Nanobody edits against a phosphotransferase system IIB component

The target, a phosphotransferase system IIB component from Bacillota, has this sequence: MRQSVGQIVQAVGGKENIIAATHCVTRLRFALKDEGKVDKEALENIDIVKGSFSVNGQFQVVIGQGLVDKVYNEMVEMTGIGRATKQDIKDAAEKN

The starting nanobody is: QVQLVESGGGSVQAGGSLRLSCAASGSTSRISPMGWYRQAPGKQRELVAAITKRGTTNYADFVKGRFTISRDNAKNTVYLQMNSLKPEDTAVYYCKAKQRLRDEPYLLRSYWGQGTQVTVSS

Structure prediction before any mutation:
Amino acid sequence: MRQSVGQIVQAVGGKENIIAATHCVTRLRFALKDEGKVDKEALENIDIVKGSFSVNGQFQVVIGQGLVDKVYNEMVEMTGIGRATKQDIKDAAEKN
Amino acid sequence: QVQLVESGGGSVQAGGSLRLSCAASGSTSRISPMGWYRQAPGKQRELVAAITKRGTTNYADFVKGRFTISRDNAKNTVYLQMNSLKPEDTAVYYCKAKQRLRDEPYLLRSYWGQGTQVTVSS
């Protein structure tokens, strides 16, 4: 799992590209500085990734129910980004 | 649907090499990532290596340069060159492919092969 989480962070442009991150039941949700740095092909090549898309200024990675919470926790620990609410992500996406 | 057929497994002594092949057939449009997983008795299935249609690779940390994944897009075939084999590499090796859904192209469906046995003796 830790390797896959590191690969997700790299594929979204590295931790420095992440303004904020949260999750829902099935997806990681990112506010990114530059969505053009996302390597979608690399994301699809990650074991636990079931898809990805951009909507309303958020970049979302589909992980699936039951695993996404553990993936988010590992990502927060690995990168040191603060935990964020869905409102925090929405606010970050609108300002960017 | 998509069918995946693995070949190239077998028995070798530690330090030896094997080359695995996996050919995809059937409805192969929109297949991009293809790769290899392995499962040893009593363990969970784990990623070994994956490669996209454009050639982007993803290796598990335990590979440490010993295995090389490659792909022939014209043949819809993926290969795993396995060098410096160790007894802990003993497992059933499975081919996997991901296919983008026609109606929801942001989602991927996975297909699996039947597996090929790799046995490495000390």

The site takes in the target's helical Q3 and Q7, an acidic helix and loop running from D39 to V49, and strand residues K50 to F53 and V62. The binder's CDR1 and CDR2 mainly face the acidic stretch, while CDR3 reaches along the strand. Numbering is sequential along each chain, not by an antibody scheme. All structures and binding outcomes here are computed, not measured. Each mutant is compared with the parent sequence, the best design up to that point.

Taken on its own, Y59H in CDR2 is predicted to be binding-neutral. This position hydrogen-bonds to target Q3 through its backbone, which histidine supplies as well as tyrosine. The parent sequence stays.

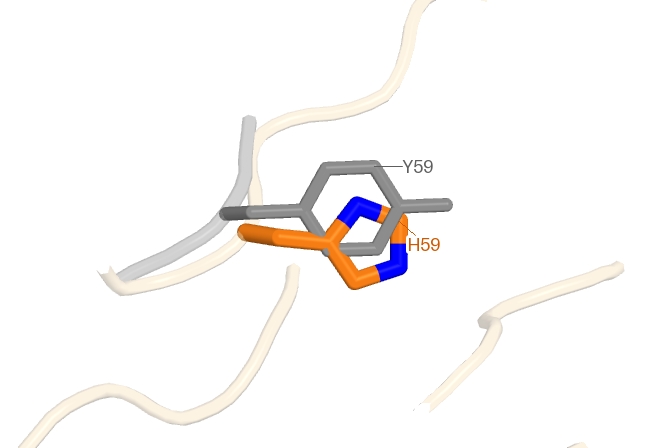
Y59H, with no target residue near enough to draw; close-ups show old side chains in gray, new ones in orange and target residues in blue. Throughout, dashed lines are the polar contacts of just the one model drawn; the text goes by what most predictions agree on, which may be fewer bonds.

The S32G mutant shows better predicted binding. In CDR1, serine only grazes target E44, and glycine makes no lasting contact, but binder K96 gains a salt bridge to target D47. The benefit may be indirect, through a small shift in how the binder sits. S32G enters the parent sequence.

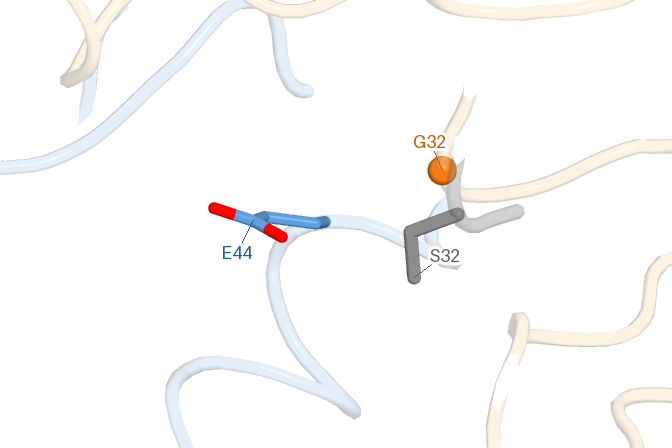
S32G beside target E44.

With K98I in CDR3, predicted affinity falls sharply. Lysine hydrogen-bonds to the backbone of target E44, I46 and V49, and with isoleucine the model cannot place the binder reliably. The lysine's charged tip probably caps the carbonyls at the helix end, which a hydrocarbon cannot do. K98 stays.

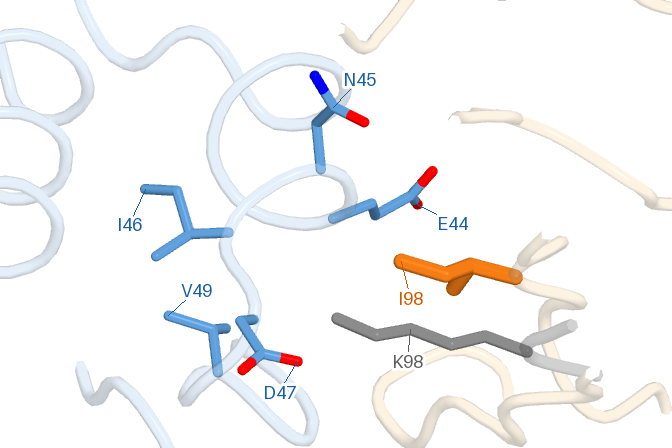
K98I with target E44, N45, I46, D47 and V49.

By itself, P33E in CDR1 is predicted to strongly disfavor binding. Proline rests against target E44 and N45, whereas glutamate keeps only N45, and binder Y37 and K96 lose their bonds to target D47. An added negative charge plausibly suits this acidic patch badly. The edit is dropped.

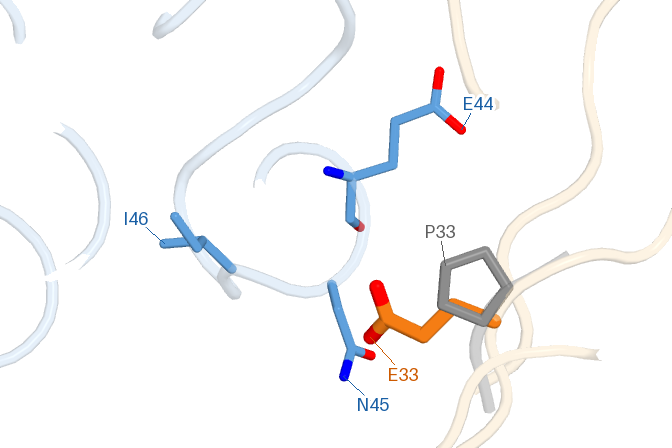
P33E with target E44, N45 and I46.

The mutant combining T52R, T57Q, Y106L and L107S shows much poorer predicted binding and no dependable docking. In the parent sequence, T52 hydrogen-bonds to target E41, T57 skims N45, and Y106 and L107 lie against target F53 and V62. CDR2 and CDR3 change together, so no single edit can be blamed, and none is kept.

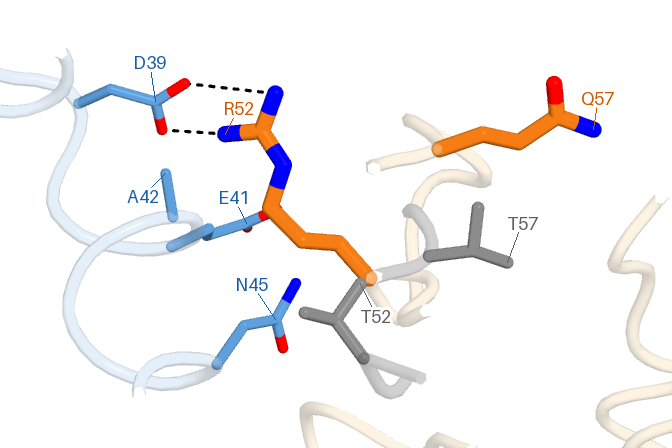
T52R and T57Q with target D39, E41, A42 and N45.

When P33R, T52L, T57I and S110P modify the binder, its predicted affinity drops steeply. The placement becomes uncertain, leaving no new contacts to read. Binder T57 and S110 had little or no contact, which points tentatively to positions 33 and 52, both against the target helix. The parent sequence stays.

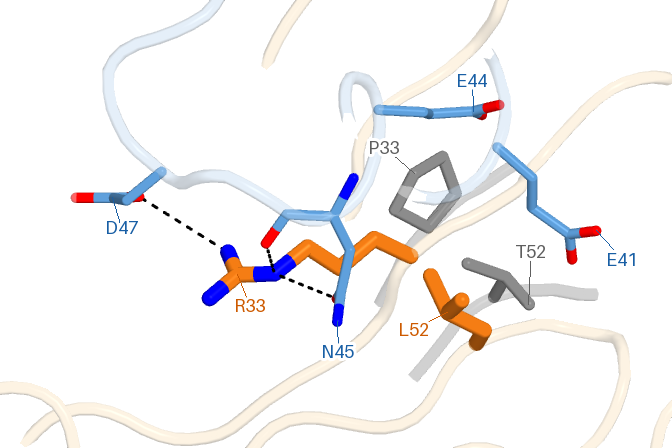
P33R and T52L with target E41, E44, N45 and D47.

Taken as a pair, P33R and T52L are predicted to strongly disfavor binding, again without a reliable complex. These two therefore suffice for the loss. Arginine may be too bulky despite its complementary charge, and leucine lacks threonine's hydroxyl for target E41, but their effects are not separated. Neither is kept.

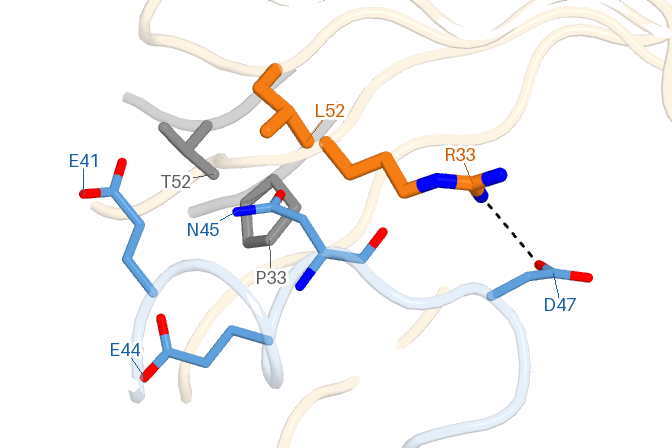
The P33R and T52L pair near target E41, E44, N45 and D47.

The T52I, R100Y, Y106R and L107F mutant shows far poorer predicted binding. I52 still touches target E41 and N45 but loses the hydrogen bond, and Y100 trades a salt bridge with target E44 for a hydrogen bond and packing. R106 preserves tyrosine's strand contacts, and F107 adds target F53. Binder T56 loses its bond to target N45, and L108 its packing against K50. The added packing apparently does not offset these losses, and the set is dropped.

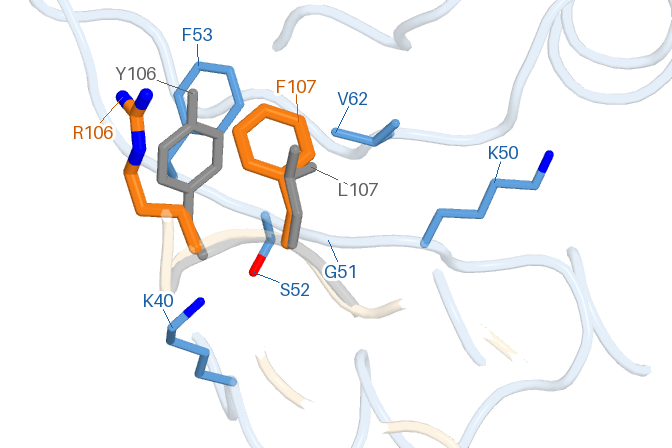
Y106R and L107F with target K40, K50, G51, S52, F53 and V62.

With P33V and E104M, predicted affinity rises. Valine keeps proline's contacts with target E44 and N45, while CDR3 position 104 has no stable contact before or after. Binder L47 now meets target D47 and L108 meets G51, although the K96 salt bridge and L107's packing against V62 go. Compact valine may fit the helix better, or removing a glutamate may help near an acidic target. Both edits are carried forward.

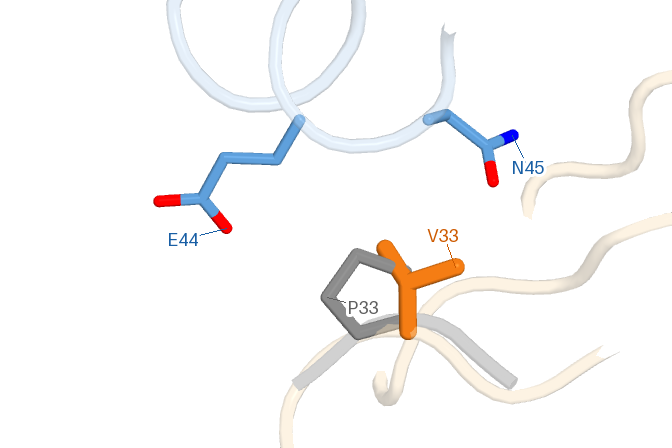
P33V with target E44 and N45.

Taken together, G32S, T56Q, R100Q and R109E are predicted to favor binding. In CDR2, Q56 keeps its backbone bond to target N45, lies against E41 and A42, and hydrogen-bonds to the A42 backbone. The restored S32 now hydrogen-bonds to target E44, as does Q100 in place of arginine's salt bridge. Position 109 stays clear of the target, and binder L108 loses its G51 packing. Neutral donors seem to suit this helix, though the credit cannot be divided. All four join the parent sequence.

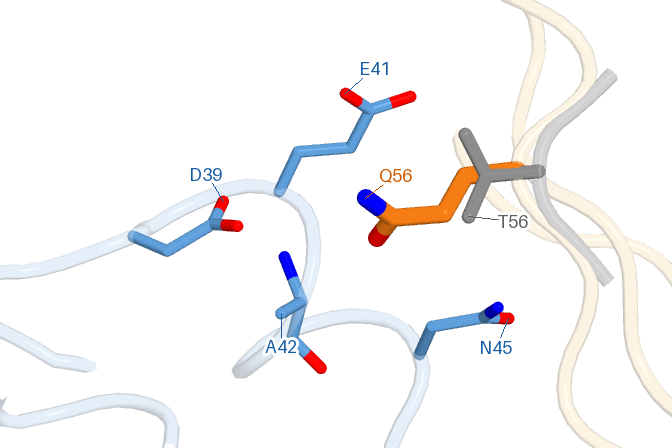
T56Q with target D39, E41, A42 and N45.

The V33N, T52L, D103P and L108F mutant shows much weaker predicted binding. N33 replaces packing with hydrogen bonds to target N45 and the E44 backbone, while L52 loses the bond to E41. F108 keeps the backbone bond to target K50 but shifts its packing from K50 to G51, and position 103 remains out of contact. Binder S32 and Q100 both lose their bonds to target E44, suggesting that the new contacts disturb a better network. Nothing is kept.

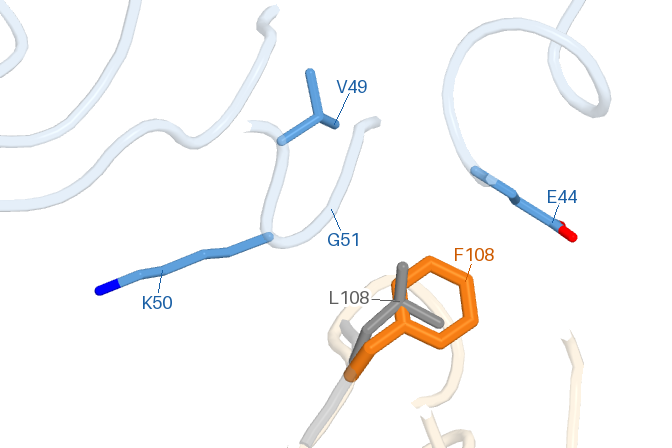
L108F with target E44, V49, K50 and G51.

Under A50Y, Q56L, N58I and K98N, predicted affinity falls heavily, and no trustworthy complex emerges. Tyrosine adds bulk where alanine brushed target N45. Leucine and isoleucine cannot supply the side-chain hydrogen bonds of binder Q56 and N58, the latter to target Q7 and N45. Asparagine is shorter than lysine and uncharged, so that edit alone might explain the loss. The parent sequence stays.

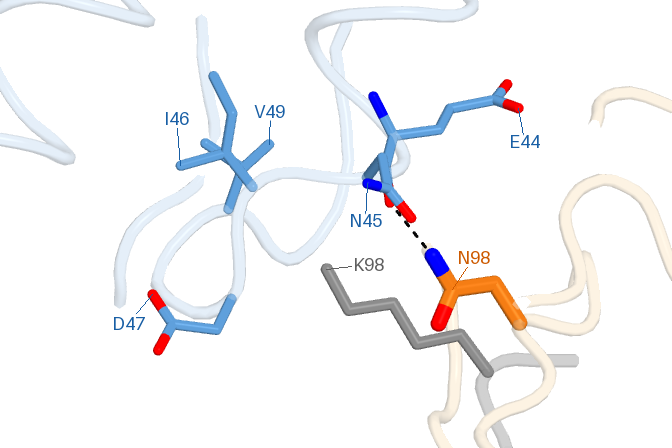
K98N with target E44, N45, I46, D47 and V49.

As a group, R54H, Y59H, Y106S and L108E are predicted to strongly disfavor binding, and the docking is unresolved. Y59H was neutral earlier. The others remove binder R54's salt bridge to target E41, the ring against target F53, and the leucine against E44 and K50. A glutamate next to target E44 could be repulsive, but this is not isolated. The set is dropped.

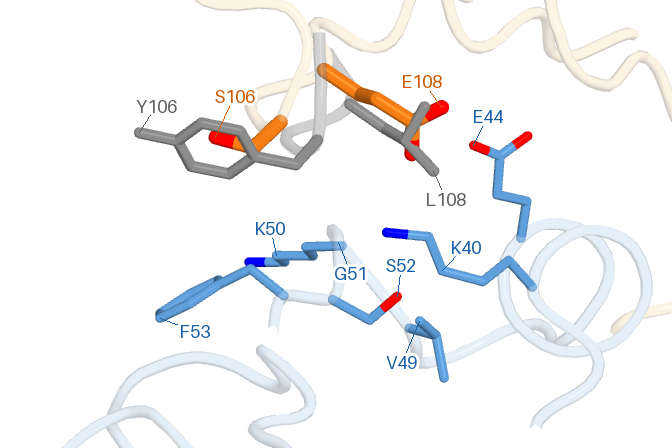
L108E and Y106S, laid onto the parent sequence's pose, with target K40, E44 and V49 to F53.

The Q56T, Q100R, L107P and L108A mutant shows far poorer predicted binding. T56 gives up target A42 but hydrogen-bonds to E41, and R100 regains the E44 salt bridge and bonds to the K50 backbone. P107 leans on target K50, but A108 loses leucine's packing and backbone bond, and binder Y106 loses both S52 and F53. Since T56 and R100 served in earlier parents, broken pairing with the target strand is the likelier cause. Nothing is kept.

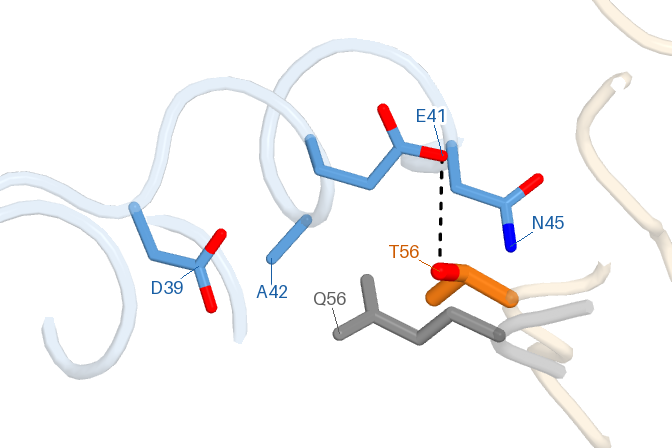
Q56T with target D39, E41, A42 and N45.

With T52D, T57R, N58H and K98S, predicted affinity drops sharply, and the binder's position is uncertain. Aspartate brings negative charge toward target E41, arginine enlarges a marginal contact, and histidine replaces the amide bridging target Q7 and N45. Serine probably cannot reach the backbone that binder K98 holds. The causes are entangled, and the parent sequence stays.

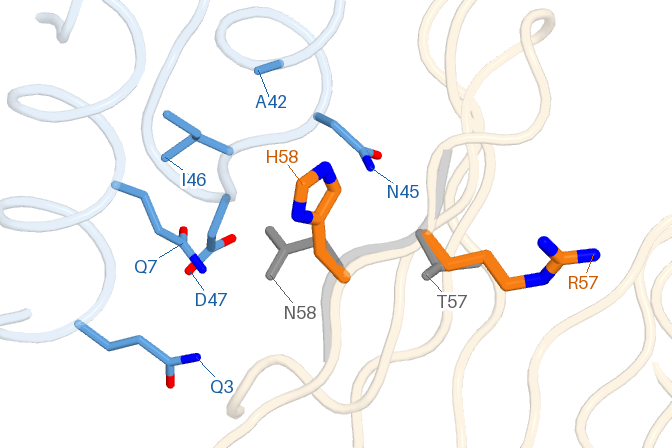
N58H and T57R, laid onto the parent sequence's pose, with target Q3, Q7, A42, N45, I46 and D47.

Taken on its own, V33P is predicted to disfavor binding. Proline touches target E44 and N45 as valine does, but neighboring binder S32 loses its bond to E44, despite gains by R54 at target E41 and L107 at V62. Proline's rigid backbone may misalign the serine. Valine is the better choice in this background and stays.

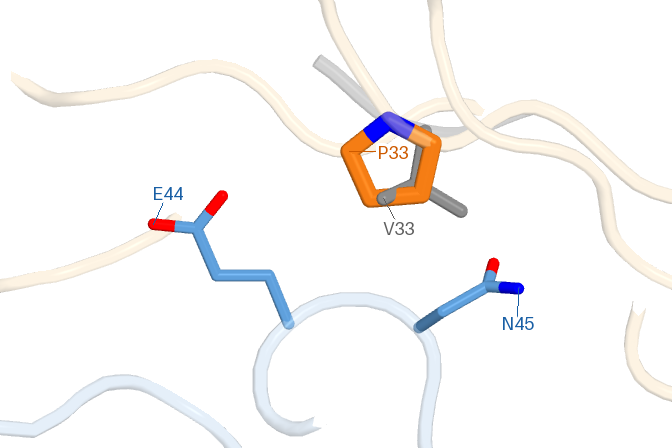
V33P with target E44 and N45.

The R54H mutant shows essentially unchanged predicted binding. In CDR2, histidine still lies against target E41 and substitutes a hydrogen bond for the salt bridge, so a full positive charge seems unnecessary. This also points to positions 106 and 108 in the earlier mutant containing R54H. The parent sequence stays.

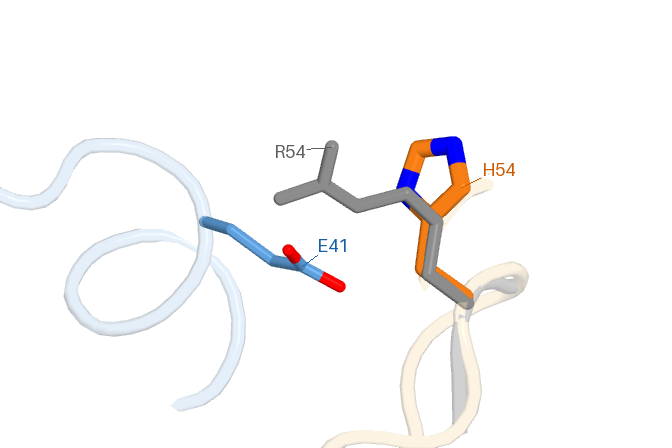
R54H beside target E41.

The best design carries P33V, T56Q, R100Q, E104M and R109E. It has a confidently modelled interface and is predicted to bind far better than the start: QVQLVESGGGSVQAGGSLRLSCAASGSTSRISVMGWYRQAPGKQRELVAAITKRGQTNYADFVKGRFTISRDNAKNTVYLQMNSLKPEDTAVYYCKAKQQLRDMPYLLESYWGQGTQVTVSS

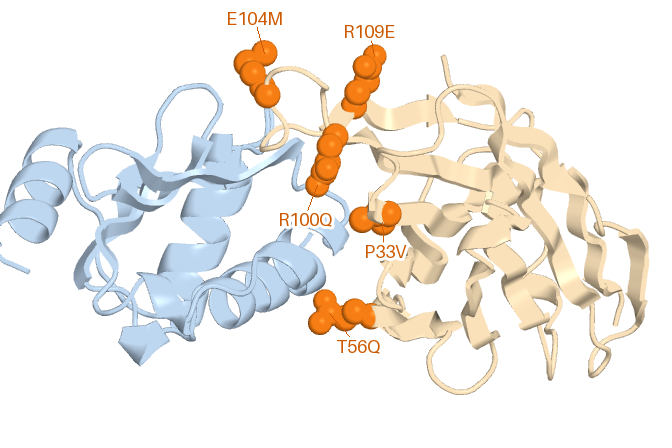
The final complex, with the target in pale blue, the binder in pale orange and side chains that differ from the start as orange spheres.

The predictions favor a binder that keeps lysine at 98 against the backbone of target E44, I46 and V49, with a compact nonpolar residue at 33, preferably valine, against E44 and N45. They favor hydrogen-bond donors around the acidic helix: binder T52, Q56 and arginine or histidine at 54 near target E41, and S32 and Q100 at E44. Binder N58 and D61 hold target Q7 and Q3, while Y37 and L47 cover D47. Along the strand, the favored design retains Y106 and L108, with their packing and backbone bonds to target S52 and K50. Binder position 59 tolerates histidine.

The clearest things to avoid are isoleucine in place of K98 and glutamate at 33. Every mutant replacing T52 or L108 also has much poorer predicted binding, though always alongside other edits. Added positive charge is no dependable gain on this acidic site, where fit and hydrogen-bond geometry appear to matter more.